Side-chain swaps in a nanobody modelled against an Hpt domain-containing protein

The target was an Hpt domain-containing protein from Fundidesulfovibrio, with the sequence: MGMTDAREDLAEAIREHFISALGLGESAARSLVGTSRVALRRSMTALGEAMNQGDRASTAFWAHNVKGNLLNTGLMELAGLALAIERAAEDASARLPMDTLDRLARELSRFLA

The starting nanobody, numbered sequentially along its chain rather than by an antibody scheme, was: QVQLQESGGGLVQPGGSLRLSCAASGSTSGILVMGWYRQDPGKGRELVALIFNNGIIHYAGSVKGRFTISRDNAKNTVYLEMSSLKPEDTAVYYCNALVLINFRSEEDFWGQGTQVTVSS

Predicted structure:
Amino acid sequence: MGMTDAREDLAEAIREHFISALGLGESAARSLVGTSRVALRRSMTALGEAMNQGDRASTAFWAHNVKGNLLNTGLMELAGLALAIERAAEDASARLPMDTLDRLARELSRFLA
Amino acid sequence: QVQLQESGGGLVQPGGSLRLSCAASGSTSGILVMGWYRQDPGKGRELVALIFNNGIIHYAGSVKGRFTISRDNAKNTVYLEMSSLKPEDTAVYYCNALVLINFRSEEDFWGQGTQVTVSS
């Protein structure tokens, strides 16, 4: 497995997405990566807090927010994990998927550090 | 499918102001970001401003401080307030929406364009 390269790829992938999909220049794309990091860090923190408390309404809200932030950055696969959490929170018969939260947090840990 | 309807273009003198509007209709729940691009004849399309569904805003350096993008979520309408207009702002302005399709891909939808001409 690509140890250090995999951990640095998210910031690069997000920057490339902003350039190719939205037409930003290099400097502007780098700045927006920073803005996106702050927004995602906030929403991930709130999501974790809601899930640890078993608050399903707050979990659905913050999972939706995390999903949107990830989609805006082009991270479609990770956004799928947030969607799974959102759907579980909206289904009263489903357990809140703590393993999915843990995976999502792990994948984002280097980008959000 | 998303349809974009633009309005507000026109002829103004240097230093003047215009307000562009872009109303989105159709399957708008998948819109991730809306924005304005502009194009001179024979040249590539240039980003002007973006507004993301989470409220993040970006401006091209050439318009920062003079243009303001905003959104009325109730009307699914994005506005571009243009002030201190210069001849180099003359272009066709296009509204764009980047839309998530079935959570699998993104697709651009474009308005028809509205001409802005800044000339004395």

All structures and outcomes described here were computed, and none was measured in an experiment.

The first design, L32T/N54D, was a much poorer predicted binder than the starting nanobody. Originally, L32 in CDR1 rested against target L71, and N54 in CDR2 donated or accepted a hydrogen bond with target N69. The variant could not be placed reliably on the target. Threonine offers less hydrophobic surface than leucine, and aspartate replaces a neutral amide with a charge, so either swap could have been responsible.

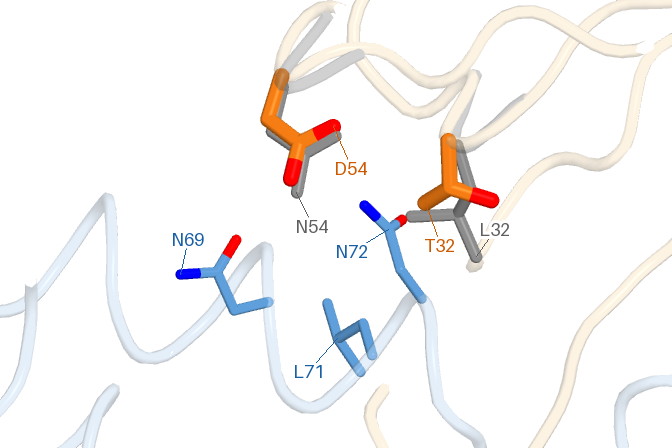
The L32T/N54D variant laid onto the earlier pose near target N69, L71 and N72, with old side chains in gray, new ones in orange and target residues in blue. These views use one predicted model apiece and draw its polar contacts as dashes; the text counts only contacts that most of the models share.

F103D was predicted to impair binding. In the starting nanobody, F103 in CDR3 lay across target L71, A79, G80 and L83, whereas the aspartate variant had no dependable binding position. A small charged group probably made a poor substitute for an aromatic ring on this nonpolar patch.

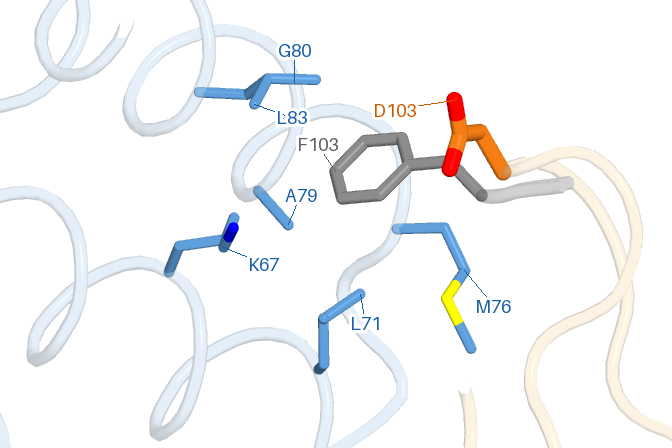
F103D beside target K67, L71, M76, A79, G80 and L83.

The CDR3 pair L100V/R104K gave a better predicted binder and became the best design so far. V100 touched target L71 and M76, as the leucine had. R104 had only grazed target M76, and K104 made no persistent contact. These contacts did not explain the gain or show which swap produced it, although the shorter valine evidently still reached the hydrophobic surface.

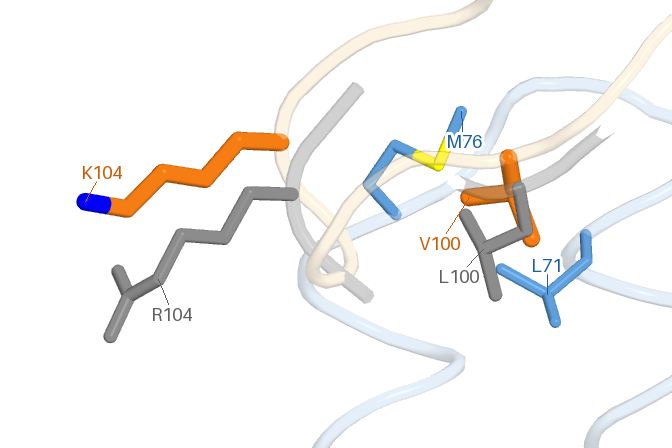
L100V/R104K with target L71 and M76.

Added to that design, N54S was predicted to impair binding severely. The asparagine had formed a hydrogen bond with target N69, and with serine the complex could no longer be modelled with confidence. Serine is polar but shorter, and aspartate, tried earlier, lacks the amide's donor group. Both results were consistent with a need for the reach and bonding pattern of asparagine, though only this design tested the position alone.

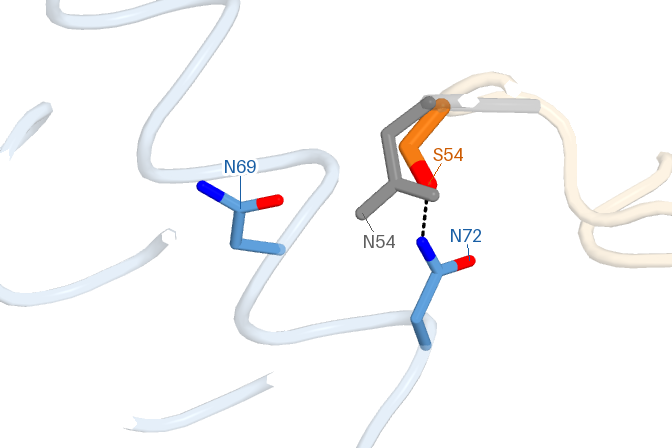
N54S near target N69 and N72.

V33L, in CDR1, made a far poorer predicted binder than the best design so far. The valine had only brushed target L22, while the leucine sat firmly against it, so the added contact did not account for the outcome. One possibility was that the change in shape disturbed the neighbouring nanobody side chains that also met target L22.

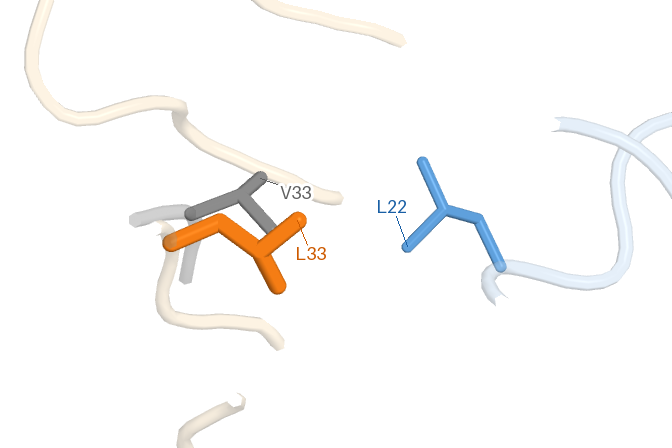
V33L beside target L22.

Predicted binding was also impaired by V33W/H58W. W33 extended the valine's faint contact with target L22 to take in A21 and N72, and W58 in CDR2 met target L24 and A28 just as the histidine had. Meanwhile, nanobody F52 lost its contact with target L22, which suggested that a new ring had competed for space. The effects of the two swaps could not be separated, and bulk at position 33 was not the whole story, since this design suffered less than V33L.

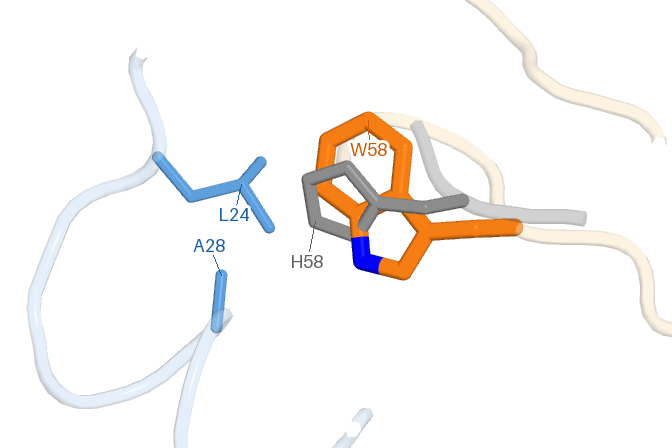
H58W with target L24 and A28.

N53R/F103S was a much poorer predicted binder. N53 in CDR2 had been in light contact with target N72, and F103 in the best design so far covered target K67 as well as L71, A79, G80 and L83. No reliable arrangement emerged for the variant. Loss of the ring was a plausible cause, given F103D, but the long, charged arginine may have contributed.

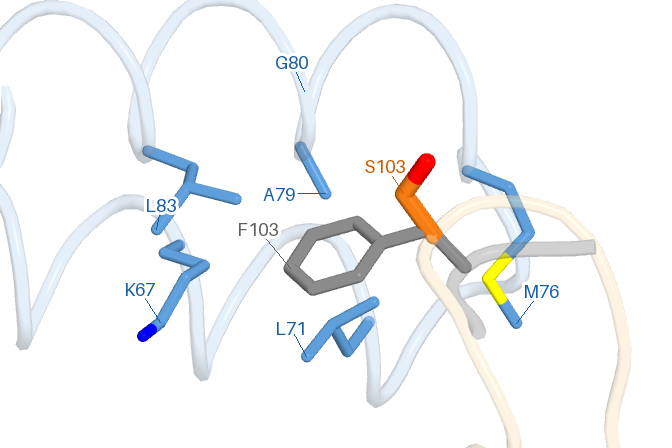
F103S near target K67, L71, M76, A79, G80 and L83.

With L32F/L98F, predicted binding was greatly impaired. Nanobody L32 had leaned on target L71, and L98 in CDR3 had skimmed target A21 and L22. The variant's position on the target was uncertain, leaving no new contacts to interpret. Both swaps preserved hydrophobic character, so the size or rigidity of one or both rings was the likelier difficulty.

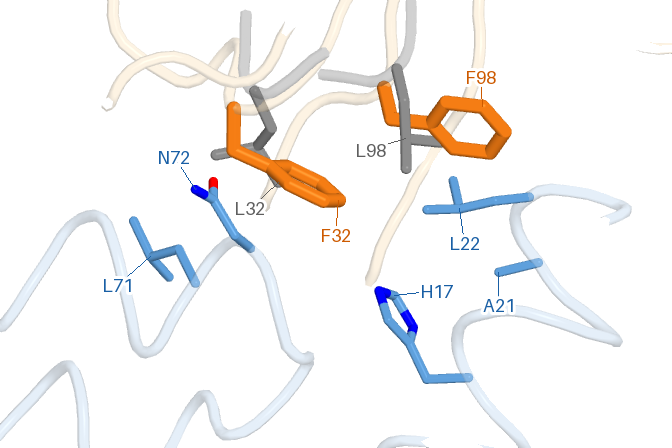
L32F/L98F among target H17, A21, L22, L71 and N72.

F103G yielded a far poorer predicted binder, again without a trustworthy model of the complex. Glycine left no side chain to cover the target surface from K67 and L71 to A79, G80 and L83, and it may also have made CDR3 more flexible. As a single swap, it showed how heavily the prediction depended on F103.

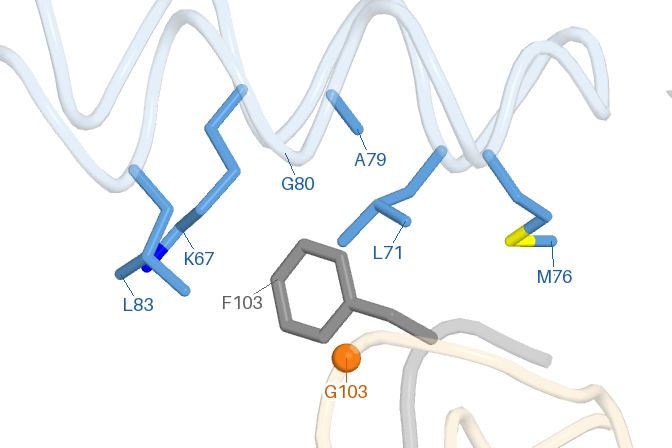
F103G beside target K67, L71, M76, A79, G80 and L83.

L32Y was predicted to impair binding relative to the best design so far. The tyrosine kept the leucine's contact with target L71, reached target N72 and formed a hydrogen bond with target H17. Nanobody N54 also gained a hydrogen bond, to target N72. The contacts therefore did not explain the decline. New hydrogen bonds need not be a net gain, because polar groups must give up water to form them.

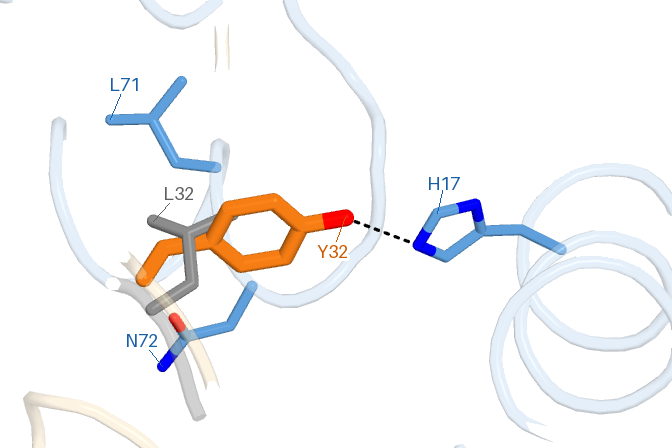
L32Y with target H17, L71 and N72.

N53Q/F103K produced a much poorer predicted binder. Q53 did not sustain even the asparagine's light contact with target N72, and K103 merely grazed target M76 and L83 in place of the ring's broad coverage. Although nanobody N54 gained a hydrogen bond to target N72, F52 parted from target F18, and V100 from target L71. A flexible, charged lysine probably suited the nonpolar patch badly, but its effect was not isolated from that of the glutamine.

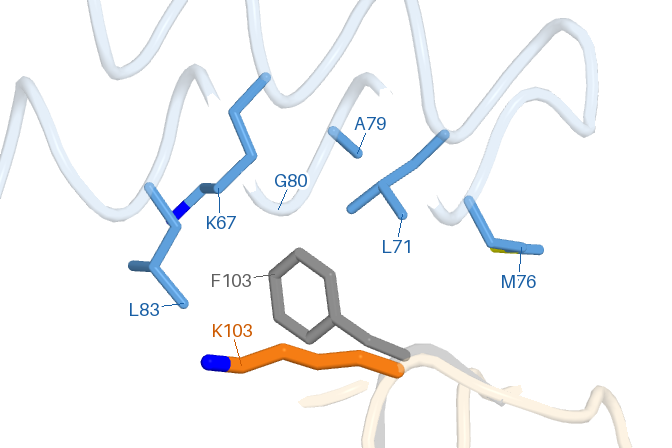
F103K near target K67, L71, M76, A79, G80 and L83.

E106V, in CDR3, was predicted to improve binding and was carried forward with L100V/R104K as the best design so far. The glutamate had lain against target M76, whereas the valine met target H17. Nanobody L98 settled more closely onto target A21, while H58 lost contact with target L24. Removing a charge from beside a methionine may have helped, as may the fit of a compact nonpolar side chain against the histidine ring.

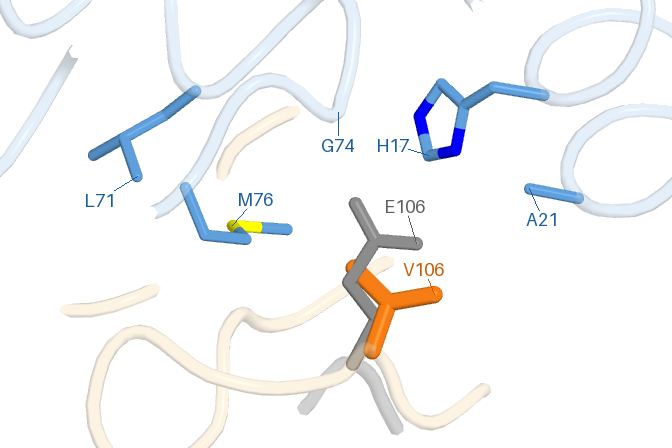
E106V among target H17, A21, L71, G74 and M76.

On this new background, F103H was a poorer predicted binder. Of the patch that phenylalanine had covered, histidine retained only target L83. Other CDR3 contacts went too, namely L98 with target A21, V100 with target M76 and V106 with target H17, although nanobody H58 regained target L24. A smaller, more polar ring apparently could not hold the loop against the target in the same way.

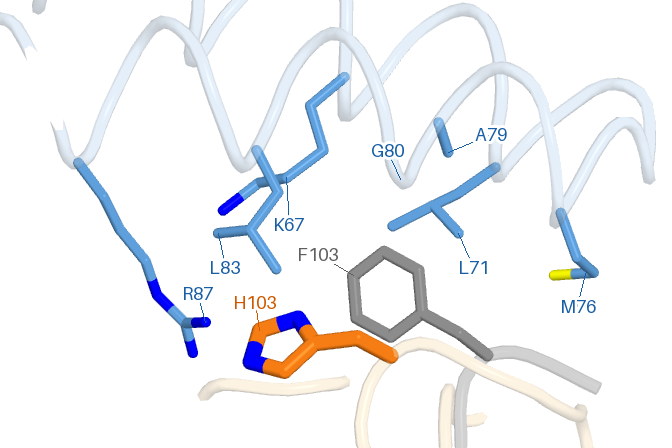
F103H with target K67, L71, M76, A79, G80, L83 and R87.

F103V was likewise predicted to impair binding. Valine also reached only target L83, with the same losses at nanobody L98, V100 and V106 and the same return of H58 to target L24. Hydrophobic character alone thus seemed insufficient, and the broad, flat face of phenylalanine was probably needed to span the patch.

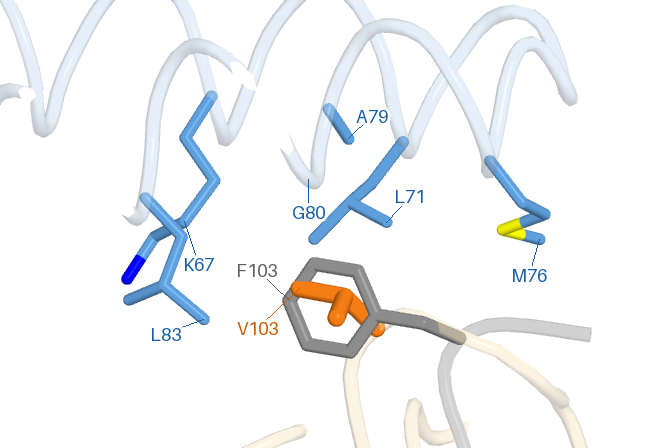
F103V beside target K67, L71, M76, A79, G80 and L83.

F103G, now tested in the presence of V106, remained a far poorer predicted binder than the best design so far. This time the complex could be modelled, but G103 had no lasting contact with the target. Nanobody L98, V100 and V106 again came away from target A21, M76 and H17, respectively. The recurring pattern suggested that F103 anchored its neighbours in CDR3 as well as contributing its own contacts.

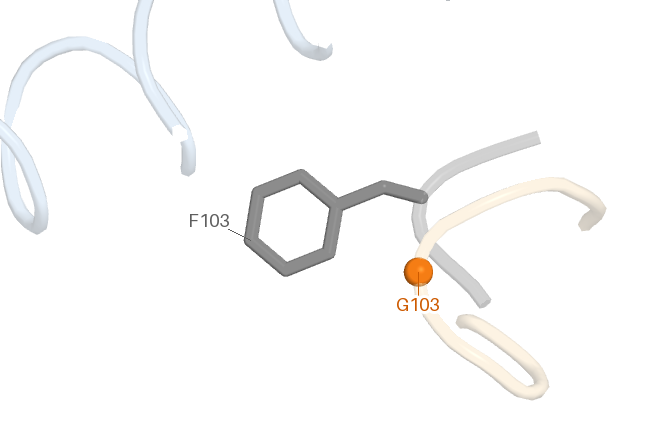
F103G, with the earlier binder laid onto the new pose and no target residue drawn.

The reversion V100L was predicted to impair binding. In the best design so far, V100 lay against target M76. Leucine touched both M76 and L71 of the target, but nanobody V106 lost its contact with target H17, perhaps because the longer side chain shifted the loop. This single swap favored valine at position 100 and suggested that it had contributed to the earlier gain from L100V/R104K.

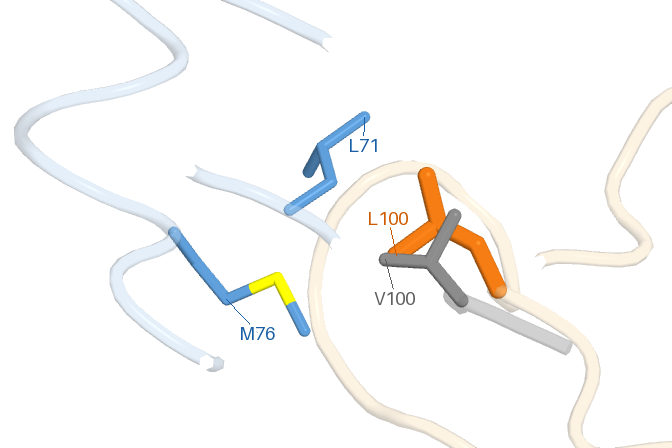
V100L with target L71 and M76.

L50F/V106N resulted in a much poorer predicted binder. In CDR2, F50 extended the leucine's contact with target L22 to target L24 and L32, while N106 only brushed target H17 and M76, where valine had sat against H17. Nanobody H58 regained target L24, but L47 lost it, F52 lost target F18 and L98 lost target A21. The ring may have crowded its neighbours, and the polar asparagine may have undone the benefit of valine, but neither was tested alone.

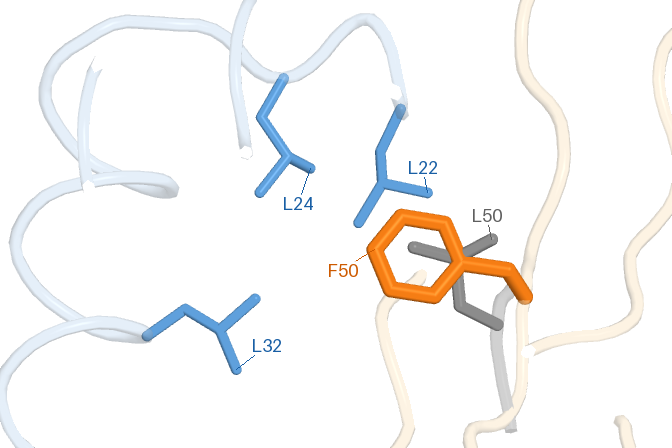
L50F among target L22, L24 and L32.

The CDR2 pair L50Y/I56T was predicted to impair binding greatly. L50 had rested on target L22 and I56 on target T35, and the variant could not be positioned with confidence. Both swaps put a hydroxyl group where an aliphatic side chain had been. Together with the preceding design, this hinted that position 50 had little room for a ring, although a second swap complicated each case.

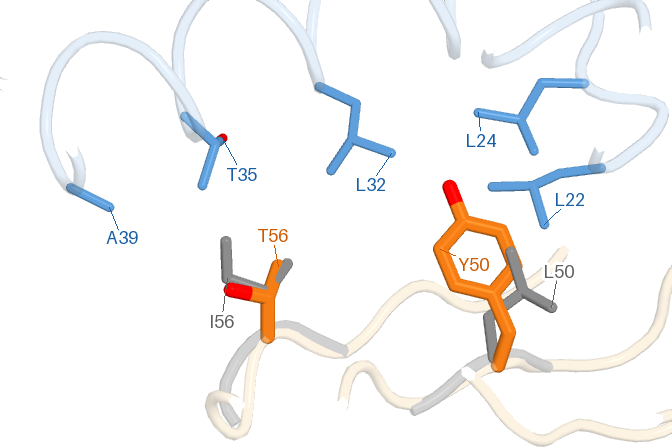
The L50Y/I56T variant laid onto the earlier pose near target L22, L24, L32, T35 and A39.

D108N, in CDR3, gave a better predicted binder and was retained. The aspartate had made only glancing contact with target A21, whereas the asparagine formed a hydrogen bond to that residue's backbone. An amide can donate a hydrogen bond to a backbone carbonyl, which a charged carboxylate cannot, so the swap probably supplied a suitable partner with almost no change in size.

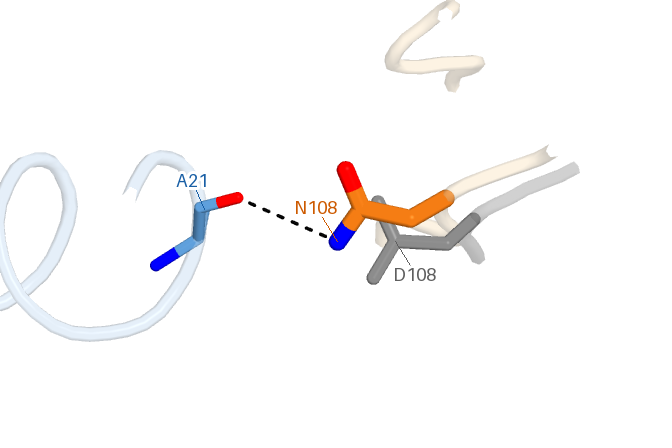
D108N beside target A21.

The best design overall combined L100V/R104K/E106V/D108N, all in CDR3. It was a far better predicted binder than the starting nanobody, and its interface was modelled with confidence. Its sequence was: QVQLQESGGGLVQPGGSLRLSCAASGSTSGILVMGWYRQDPGKGRELVALIFNNGIIHYAGSVKGRFTISRDNAKNTVYLEMSSLKPEDTAVYYCNALVVINFKSVENFWGQGTQVTVSS

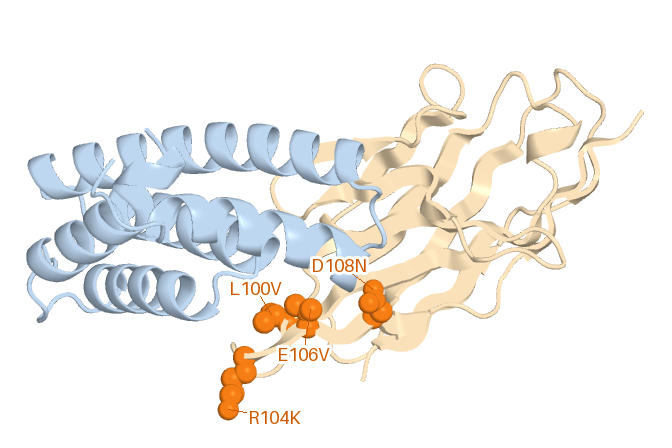
The whole final complex, with the target in pale blue, the nanobody in pale orange and the side chains that differ from the start as orange spheres.

Taken together, the predictions favored a largely hydrophobic interface on a mostly helical target surface. The clearest requirement was phenylalanine at nanobody position 103, spanning target K67, L71, A79, G80 and L83, since every design that replaced it was a poorer predicted binder. Nearby, the models preferred leucine at nanobody position 32 against target L71, valine at 100 against target L71 and M76, and valine at 106 against target H17. K104 was carried along without evidence of a benefit of its own.

A second hydrophobic cluster surrounded target L22, which met nanobody V33, Y37, L50, F52 and L98. F52 also reached target F18, L32 and N72, while nanobody L47, I56 and H58 lay against target L24, T35 and A28, respectively. Framework residues Y37 and L47, like F52, were never varied, so their importance rested on contacts alone. Among polar groups, the predictions favored neutral amides at nanobody N54, bonded to target N69, and N108, bonded to the backbone of target A21. The final model also had hydrogen bonds from nanobody N53 to target N72 and from Y37 to the backbone of target L22.

The predictions argued against replacing F103 with smaller, polar or charged residues, shortening N54, or keeping acidic side chains at positions 106 and 108. They also disfavored larger side chains at positions 32, 33 and 100, and less certainly at 50, 58 and 98, where swaps were tested only in pairs. Extra contacts from bulkier residues repeatedly failed to improve predicted binding, and the models instead favored compact nonpolar side chains and well-placed amides around the existing aromatic rings.